Designing a minibinder against a bacterial periplasmic heavy metal sensor

A tyrosine stands out on the helical face of this bacterial periplasmic heavy metal sensor, offering both an aromatic ring and a hydroxyl group among leucines, isoleucines and lysines. Every structure and binding outcome described here was computed, and nothing was measured.

The target sequence was: MKPVKILTVVLLLVNFAFPATQEKYCSTHYYIVEPIKLMPILLKHYRELNLTPEQKEEIKKLIHTIKTKIIPLDKRINFLTEKVRRDMLTLDNKILVEGEMRVLANLKVERSLYNYICIQTLKRILTKSQFLKLLEIYKNQ

The starting binder, 63 residues long, was: MSLEEKKAIAEQALYITPFLGDDEENGIEGMSPEARQALFDKLFAQIENGELDVEAVKLVRNA

Modelled complex:
């Protein structure tokens, strides 16, 4: 088999799917796709966005939800990651290790979905013009 | 945790922590440079003594 040709095709597909201006490494520890981190940009630039007091309260509620849902999920991901790594070295049971890896993969899907839900919730809280300005600031980071 | 990481978390906490707790409803907008520096020093000390919820700051900065 010619692995160089396979790698070349994969690299070309990645380049077409993502902008070429930044490293495109996904964080594999918690996510299955590189997260789009809008919240810190929003909080740092909230004056530019002219958030209303009502929007600020909705954002505080969103942050509370993120904290209560994601912190325990990230702890499960950390624990299972370390367990899988230990089991890879110590268990002579491919089926069991594969099952653990699949559970871990599903947790990372859930984590990535929380990033999507956060984005969608911000779109709902913000006006269209505020959200487009947020994206402009994000892209210039 | 390295010194550079502590500084980064303290800087991020300046704009994140007003949205985490009950005590401050406004961000750092409108603070004098002196007040912002004092708040940074307070947050940095809270990182060093374990009082700051660093996990929450890291979570929000990645949201």
């Amino acid at each position: 088999m010619k692995p160089v040709k396979i790698l070349t095709v994969v690299l070309l597909l990645v380049n077409f799917a993502f902008p070429a201006t930044q490293e495109k490494y996904c964080s594999t520890h918690y996510y299955i796709v590189e997260p789009i981190k809008l919240m810190p940009i929003l909080l740092k630039h909230y004056r530019e966005l002219n958030l209303t007091p009502e929007q600020k309260e909705e954002i505080k509620k969103l942050i509370h939800t993120i904290k209560t849902k994601i912190i325990p999920l990230d702890k499960r991901i950390n624990f299972l990651t370390e367990k899988v790594r230990r089991d890879m070295l110590t268990l002579d049971n491919k089926i069991l290790v594969e099952g653990e890896m699949r559970v871990l993969a599903n947790l990372k899907v859930e984590r990535s979905l929380y990033n999507y839900i956060c984005i969608q919730t911000l779109k709902r809280i913000l006006t269209k013009s505020q959200f487009l300005k947020l994206l402009e600031i994000y892209k210039n980071q | 945790m390295s010194l550079e990481e502590k500084k980064a978390i303290a800087e991020q906490a300046l704009y994140i922590t007003p949205f985490l707790g009950d005590d401050e409803e406004n961000g750092i907008e409108g603070m004098s440079p002196e007040a912002r520096q004092a708040l940074f020093d307070k947050l940095f000390a809270q990182i060093e003594n374990g009082e700051l919820d660093v996990e929450a700051v890291k979570l929000v900065r990645n949201a």

That tyrosine, target Y46, initially met F19 from the binder's first helix and E29 from a loop. Binder Y15 lay against target P40, L43 and K44, while the binder's third helix reached target K37 and the stretch from I66 to I71. Each round changed several binder residues and was compared with the baseline, the best design up to that point.

Round 1 made P18I in the first helix and A56S in the third. P18 had grazed target K60, and A56 had rested on target K67. The pair was predicted to boost binding and became the baseline. I18 brushed target Y46, S56 stayed on K67, and the pose shifted, giving binder F19 new contacts with target L51, K56 and I59 while binder D53 lost its salt bridge to K67. Removing a helical proline may have let F19 settle deeper.

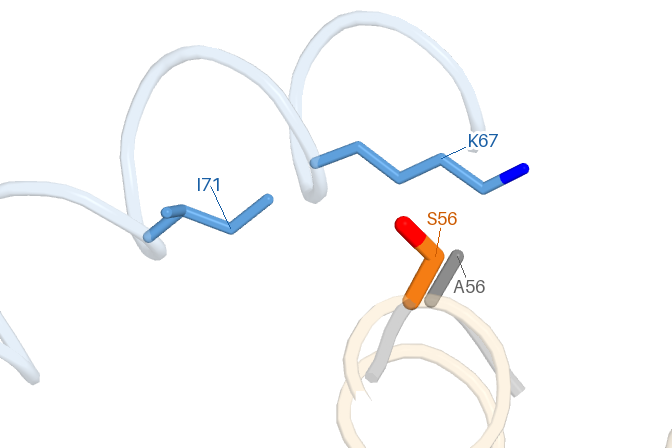
A56S is shown near target K67 and I71, with the old side chain gray, the new one orange and target residues blue. The close-ups each come from a single predicted structure, whose polar contacts are dashed; the text goes by what most predictions agree on, which may be fewer bonds.

Round 2 combined I18Q, F19A, E29Y and G30Q. F19 had filled a pocket formed by target L43, Y46, L51, K56, I59, K60 and I63, and E29 had a salt bridge to target R47. I18 and G30 had only skimmed Y46 and R47, respectively. Predicted affinity decreased sharply. No reliable pose emerged, so losing the large phenyl ring was a plausible but unproven cause.

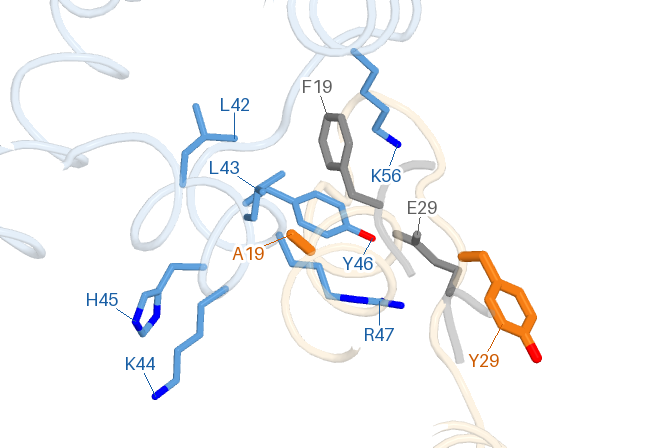
F19A and E29Y are overlaid on the baseline pose near target L43, Y46, R47 and K56.

Round 3 tried E29Q and N62V. E29 had paired with target R47, and N62, in the third helix, had hydrogen-bonded to target K37. The changes were predicted to diminish binding greatly. The binder could not be placed with confidence, but glutamine lacks the charge and valine the polar side chain that those contacts used, so either loss could have mattered.

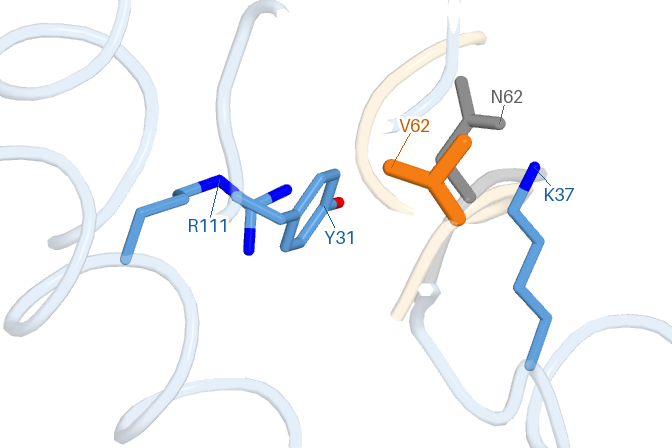
N62V is shown with target Y31, K37 and R111.

Round 4 paired F19L, at the pocket beside target Y46, with A63F at the binder's end, where alanine had touched target M39 and I66. Predicted affinity decreased steeply, and no dependable pose was found. Leucine may have filled the pocket poorly, or the terminal ring may have been hard to accommodate.

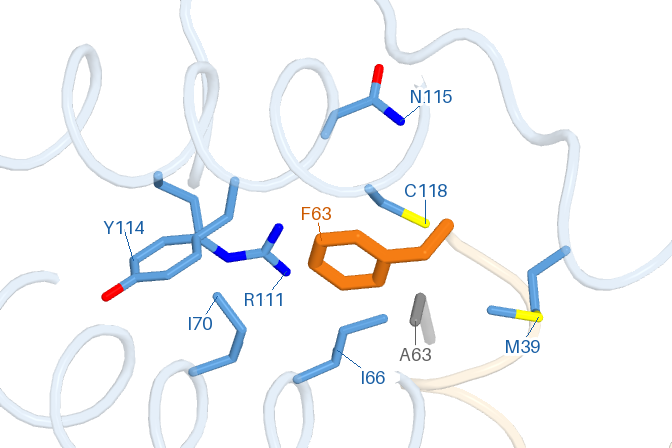
A63F is shown among target M39, I66, I70, Y114 and C118.

Round 5 made F19Y and L20F. Next to the pocket-filling F19, L20 had leaned on target K60 and made a backbone hydrogen bond to it. This pair was predicted to diminish binding severely. With no trustworthy pose to inspect, crowding by the enlarged neighbors remained only a guess.

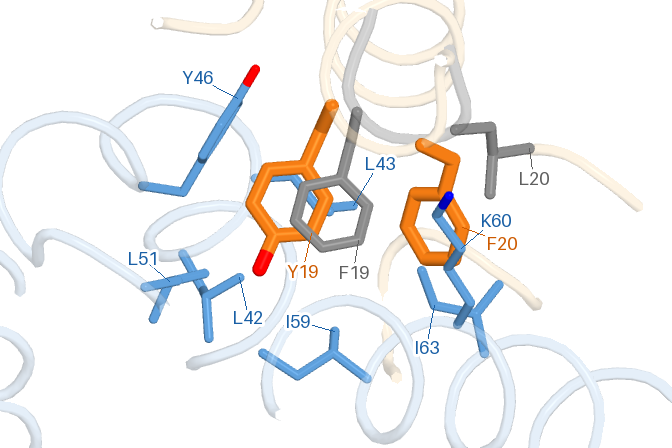
F19Y and L20F are overlaid on the baseline pose near target L43, Y46, K60 and I63.

Round 6 introduced L20E, G27A, E55D and V60I. L20 had lain on target K60, G27 and E55 had no lasting contacts, and V60, in the third helix, had just reached target M39, P40, L43 and I63. Predicted affinity increased, and all four changes entered the baseline. I60 now sat against target I63 and K67, E20 kept the backbone bond, and binder E24 and L59 picked up target P53 and I66, respectively. Isoleucine's extra carbon may have closed a gap, and added negative charge may have suited this lysine-rich face.

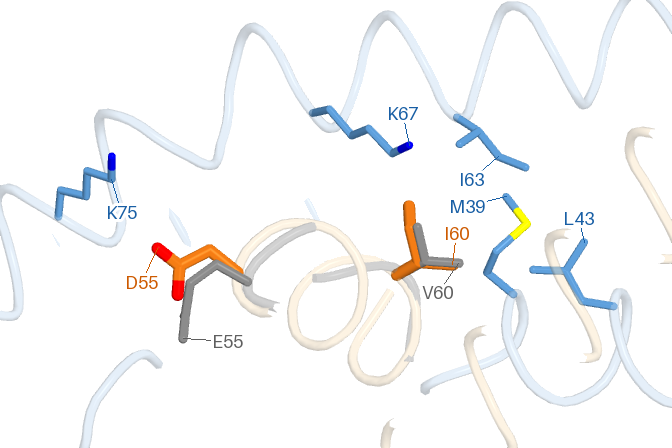
V60I and E55D are shown with target M39, L43, I63, K67 and K75.

Round 7 tested E20D, E24M, R61K and A63M. On the target, E20 had bonded to K60, E24 had touched P53, R61 had grazed K37 and P40, and A63 had met M39. Predicted affinity was about the same, so the baseline stayed. D20 and K61 behaved like their predecessors, M24 let go of P53, and M63 extended to target I63, I66 and K67. Gains and losses may have cancelled, or each may have mattered little.

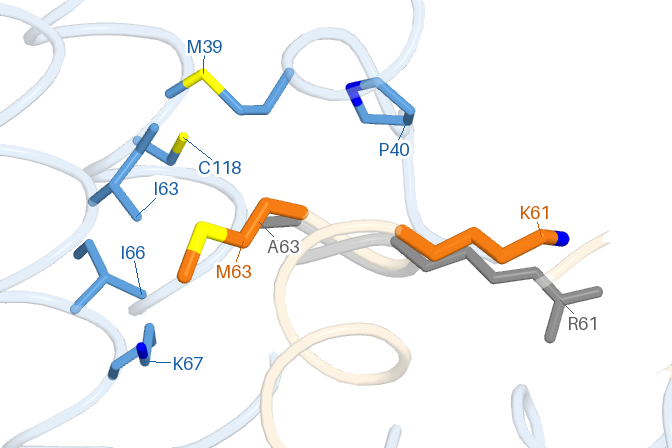
A63M and R61K are shown with target M39, P40, I63, I66 and K67.

Round 8 made E11M in the first helix and E24D in the loop. E11 had brushed target K44, and E24 had rested on target P53. The changes were predicted to diminish binding. M11 made no stable contact, and D24 scarcely reached P53. Since the P53 contact had vanished without net cost in round 7, losing the negative charge near K44 seemed the likelier cause.

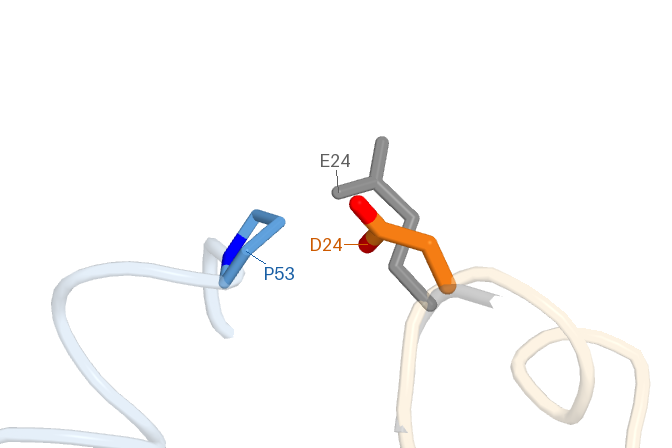
E24D is shown beside target P53.

Round 9 combined D22I with R61K. From the loop, D22 had lain against target Y46, hydrogen-bonded to it and formed a salt bridge with target K56, whereas R61 had only skimmed target K37 and P40. Predicted affinity decreased. I22 still touched Y46 and K56 but made neither polar bond, and K61 kept the light contacts. This suggested that the spot needed aspartate's polar chemistry more than hydrophobic bulk.

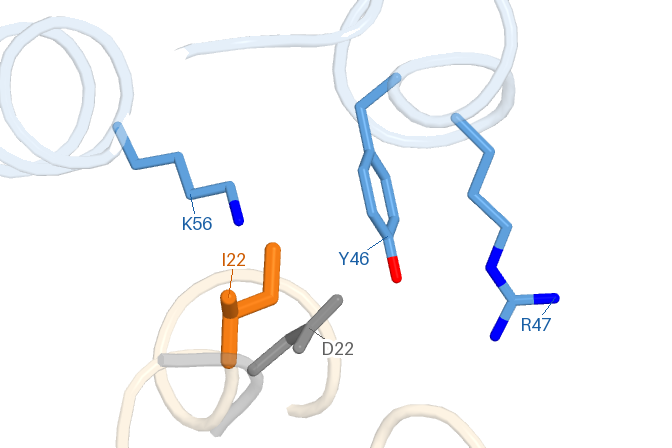
D22I is shown with target Y46, R47 and K56.

Round 10 tried E11D and L59M. E11 had just reached target K44, and L59, in the third helix, had covered target I66, K67, I70 and I71. The pair was predicted to diminish binding. The shorter D11 lost touch with the target, while M59 gave up K67 and met target D74. Either the withdrawal from K44 or a longer nonpolar chain beside an acid could have been responsible.

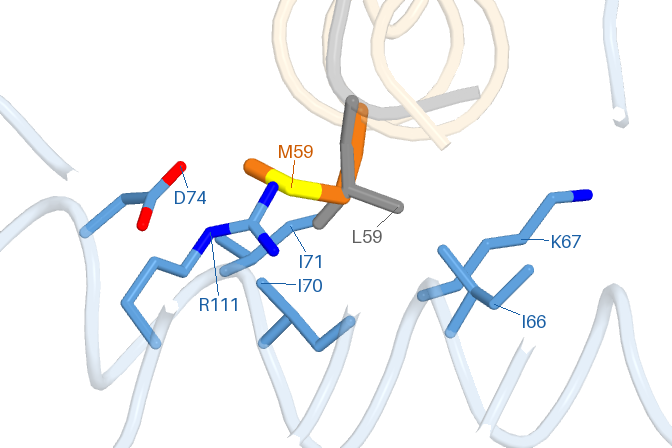
L59M is shown with target I66, K67, I70, I71 and D74.

Round 11 made F19W and G30A. In this baseline F19 had contacted target L43, Y46, K56, I59 and K60, and G30 had grazed target R47. Predicted affinity decreased. W19 left K60, reached target L51 and I63, and hydrogen-bonded to the L43 backbone. New salt bridges appeared elsewhere, but binder D22 lost its hold on Y46 and binder E20 its bond to K60. The bigger ring may have won its contacts by displacing useful neighbors.

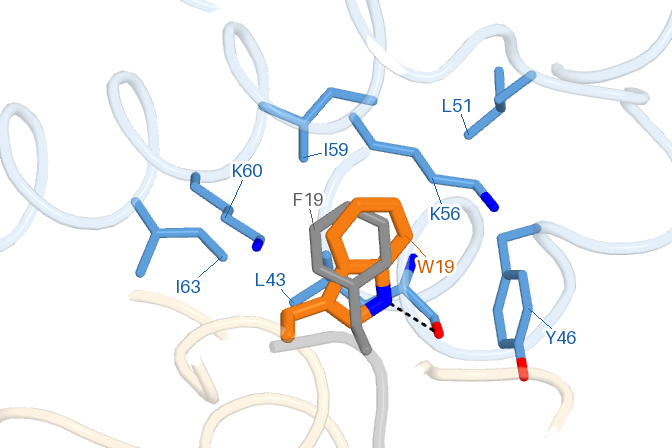
F19W is shown among target L43, Y46, L51, K56, I59, K60 and I63.

Round 12 paired Y15S with L59D. Y15 had lain across target L43 and K44, and L59 on the patch around target I70 and I71. The changes were predicted to diminish binding greatly. S15 retained only L43. D59 stayed on I70 and I71 and hydrogen-bonded to the I71 backbone, but sat close to the like charge of target D74. Repulsion and lost aromatic packing were both plausible causes.

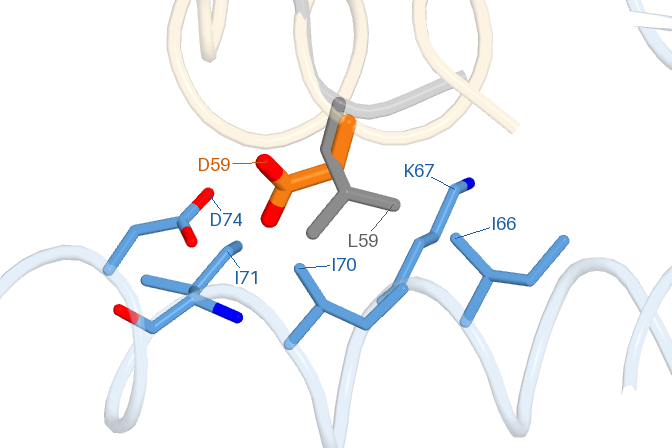
L59D is shown with target I66, K67, I70, I71 and D74.

Round 13 introduced I16Y and E20K in the first helix. I16 had lightly touched target L43, and E20 had made its backbone bond to target K60. Predicted affinity decreased. Y16 settled against target L43 and I63 and K20 kept the bond, but binder I60 lost target K67 and binder E24 lost target P53. The tyrosine may have disturbed I60, which also used I63, or another lysine may have been unwelcome on this positive surface.

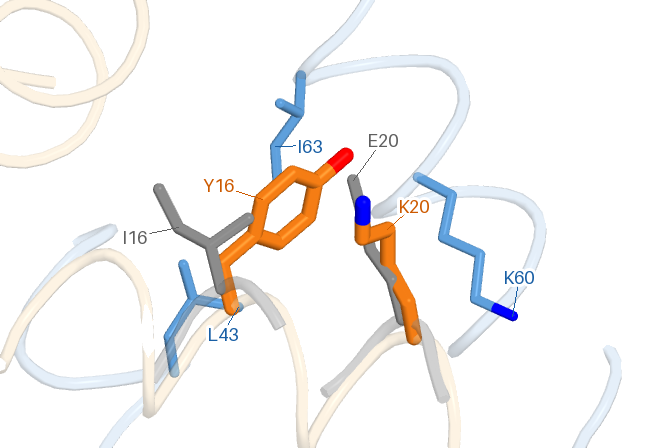
E20K and I16Y are shown with target L43, K60 and I63.

Round 14 made K58R and L59A in the third helix. K58 had no persistent contact, while L59 had spanned target I66, K67, I70 and I71. The pair was predicted to boost binding and became the baseline. R58 brushed target Y25, and A59 kept I70 and I71. Binder D55 gained target I71 and a salt bridge to target K75, and binder F19 regained target I63, although binder contacts with P53 and M39 were lost. A smaller side chain at 59 may have let the helix seat better, though its effect was not separated from that of R58.

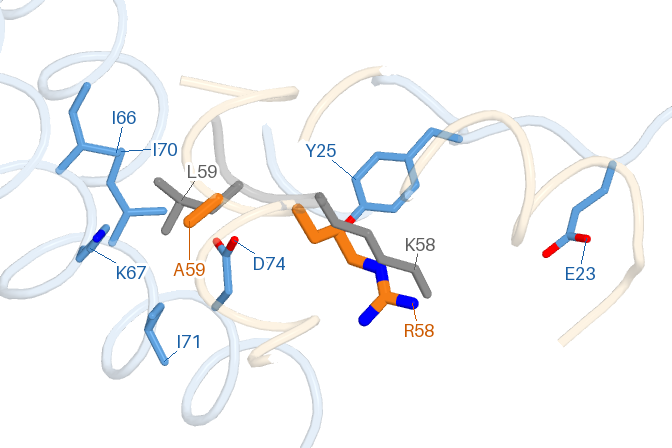
L59A and K58R are shown with target Y25, I66, K67, I70 and I71.

Round 15 tested I18V and F19Y. I18 had skimmed target Y46, and F19 had occupied the adjoining pocket. Predicted affinity decreased. V18 made the same light contact, while Y19 hydrogen-bonded to the backbone of target K56 and lost target I63. The new bond probably did not repay the cost of putting a hydroxyl in a largely nonpolar pocket.

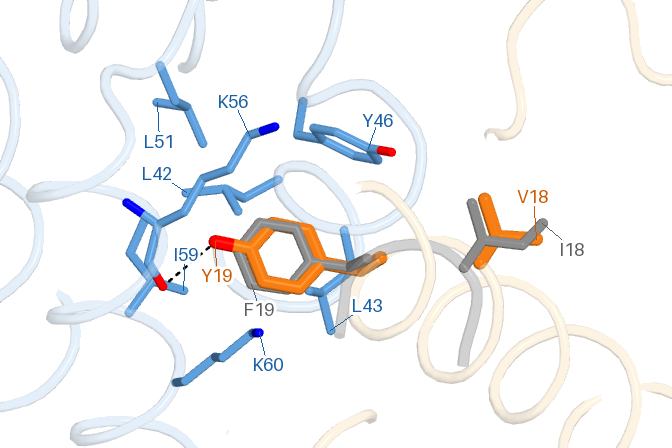
F19Y and I18V are shown with target L43, Y46, K56, I59 and K60.

Round 16 combined I18E, E20L, N26D and I28D. On the target, I18 had grazed Y46, E20 had bonded to K60, and I28 had brushed Y46 and R47, while N26 had no steady partner. Predicted affinity was essentially unchanged, and the baseline was kept. E18 still grazed Y46, L20 leaned on K60 without the bond, and neither aspartate engaged the target. Binder N62 and A63 lost backbone bonds, though A63 regained target M39. The changed positions appeared fairly tolerant, unless opposing effects cancelled.

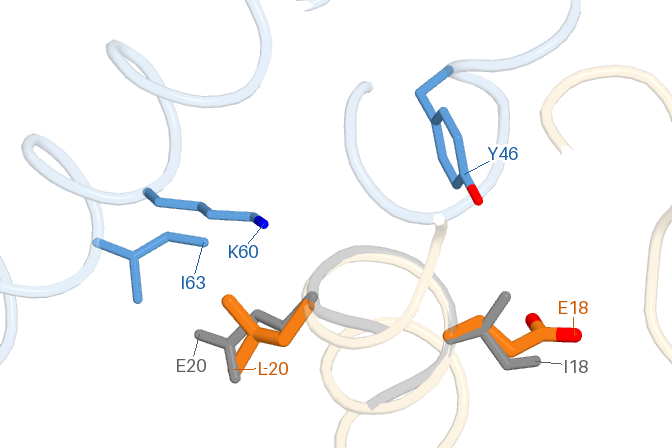
E20L and I18E are shown with target Y46, K60 and I63.

Round 17 made E5N and I60E. E5, in the first helix, had sat near the like charge of target E23, and I60 had pressed against target I63 and K67. The changes were predicted to diminish binding sharply. N5 had no stable contact, and E60 kept both partners and added a salt bridge to K67. However, binder Q12, F19 and D55 lost their packing against target P40, I63 and I71, respectively. A charge against nonpolar I63 probably cost more than the salt bridge returned.

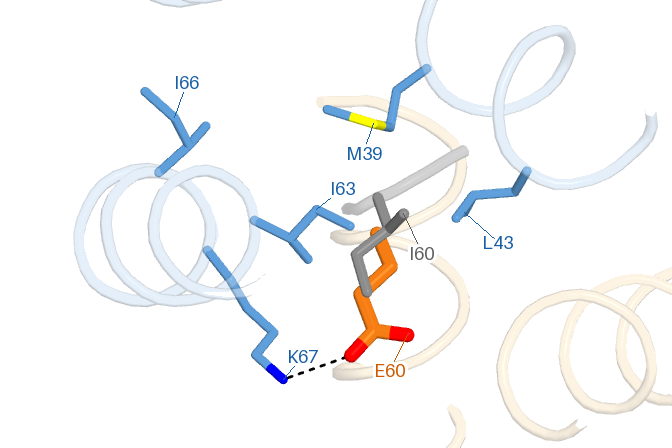
I60E is shown among target M39, L43, I63, I66 and K67.

Round 18 tried D23S in the loop and R61P in the third helix. D23 had just reached target K56, and R61 had skimmed target K37 and P40. Predicted affinity decreased greatly. S23 brushed target K60 and P61 rested on P40, but binder A59 lost target I70 and binder N62 lost target Y25. Proline cannot donate a helical backbone hydrogen bond, so it may have distorted the turn carrying those neighbors.

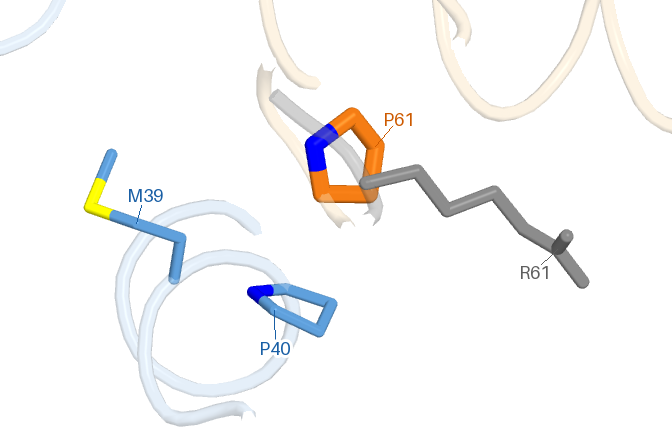
R61P is shown with target M39 and P40.

The best design overall came from round 14. It carried P18I, L20E, G27A, E55D, A56S, K58R, L59A and V60I, which together were predicted to boost binding greatly over the start, with a confidently modelled interface.

Its sequence was: MSLEEKKAIAEQALYITIFEGDDEENAIEGMSPEARQALFDKLFAQIENGELDVDSVRAIRNA

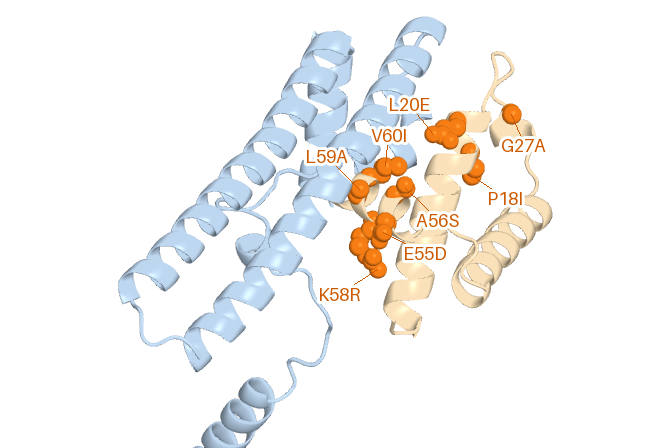
The whole final complex is shown with the target pale blue, the binder pale orange and side chains that differ from the start as orange spheres.

Because changes always came in groups, the preferences at single positions remained inferences. On the binder's first helix, the predictions favored phenylalanine at 19, in the pocket lined by target L43, Y46, K56, I59, K60 and I63. Every variant with alanine, leucine, tyrosine or tryptophan there fared worse. Around it they favored an aromatic residue at 15 against target L43 and K44, glutamate at 11 within reach of K44, and aspartate at loop position 22 to bond with Y46 and K56.

On the third helix, the predictions favored a small alanine at 59 against target I70 and I71, a nonpolar isoleucine at 60 against target I63 and K67, aspartate at 55 paired with target K75, and asparagine at 62 bonded to target K37. They disfavored proline within the contacting helices and acids at 59 or 60, where even a new hydrogen bond or salt bridge came with much lower predicted affinity. Overall, they favored closely fitted nonpolar side chains on the target's leucines and isoleucines, with acidic residues meeting the lysines around them.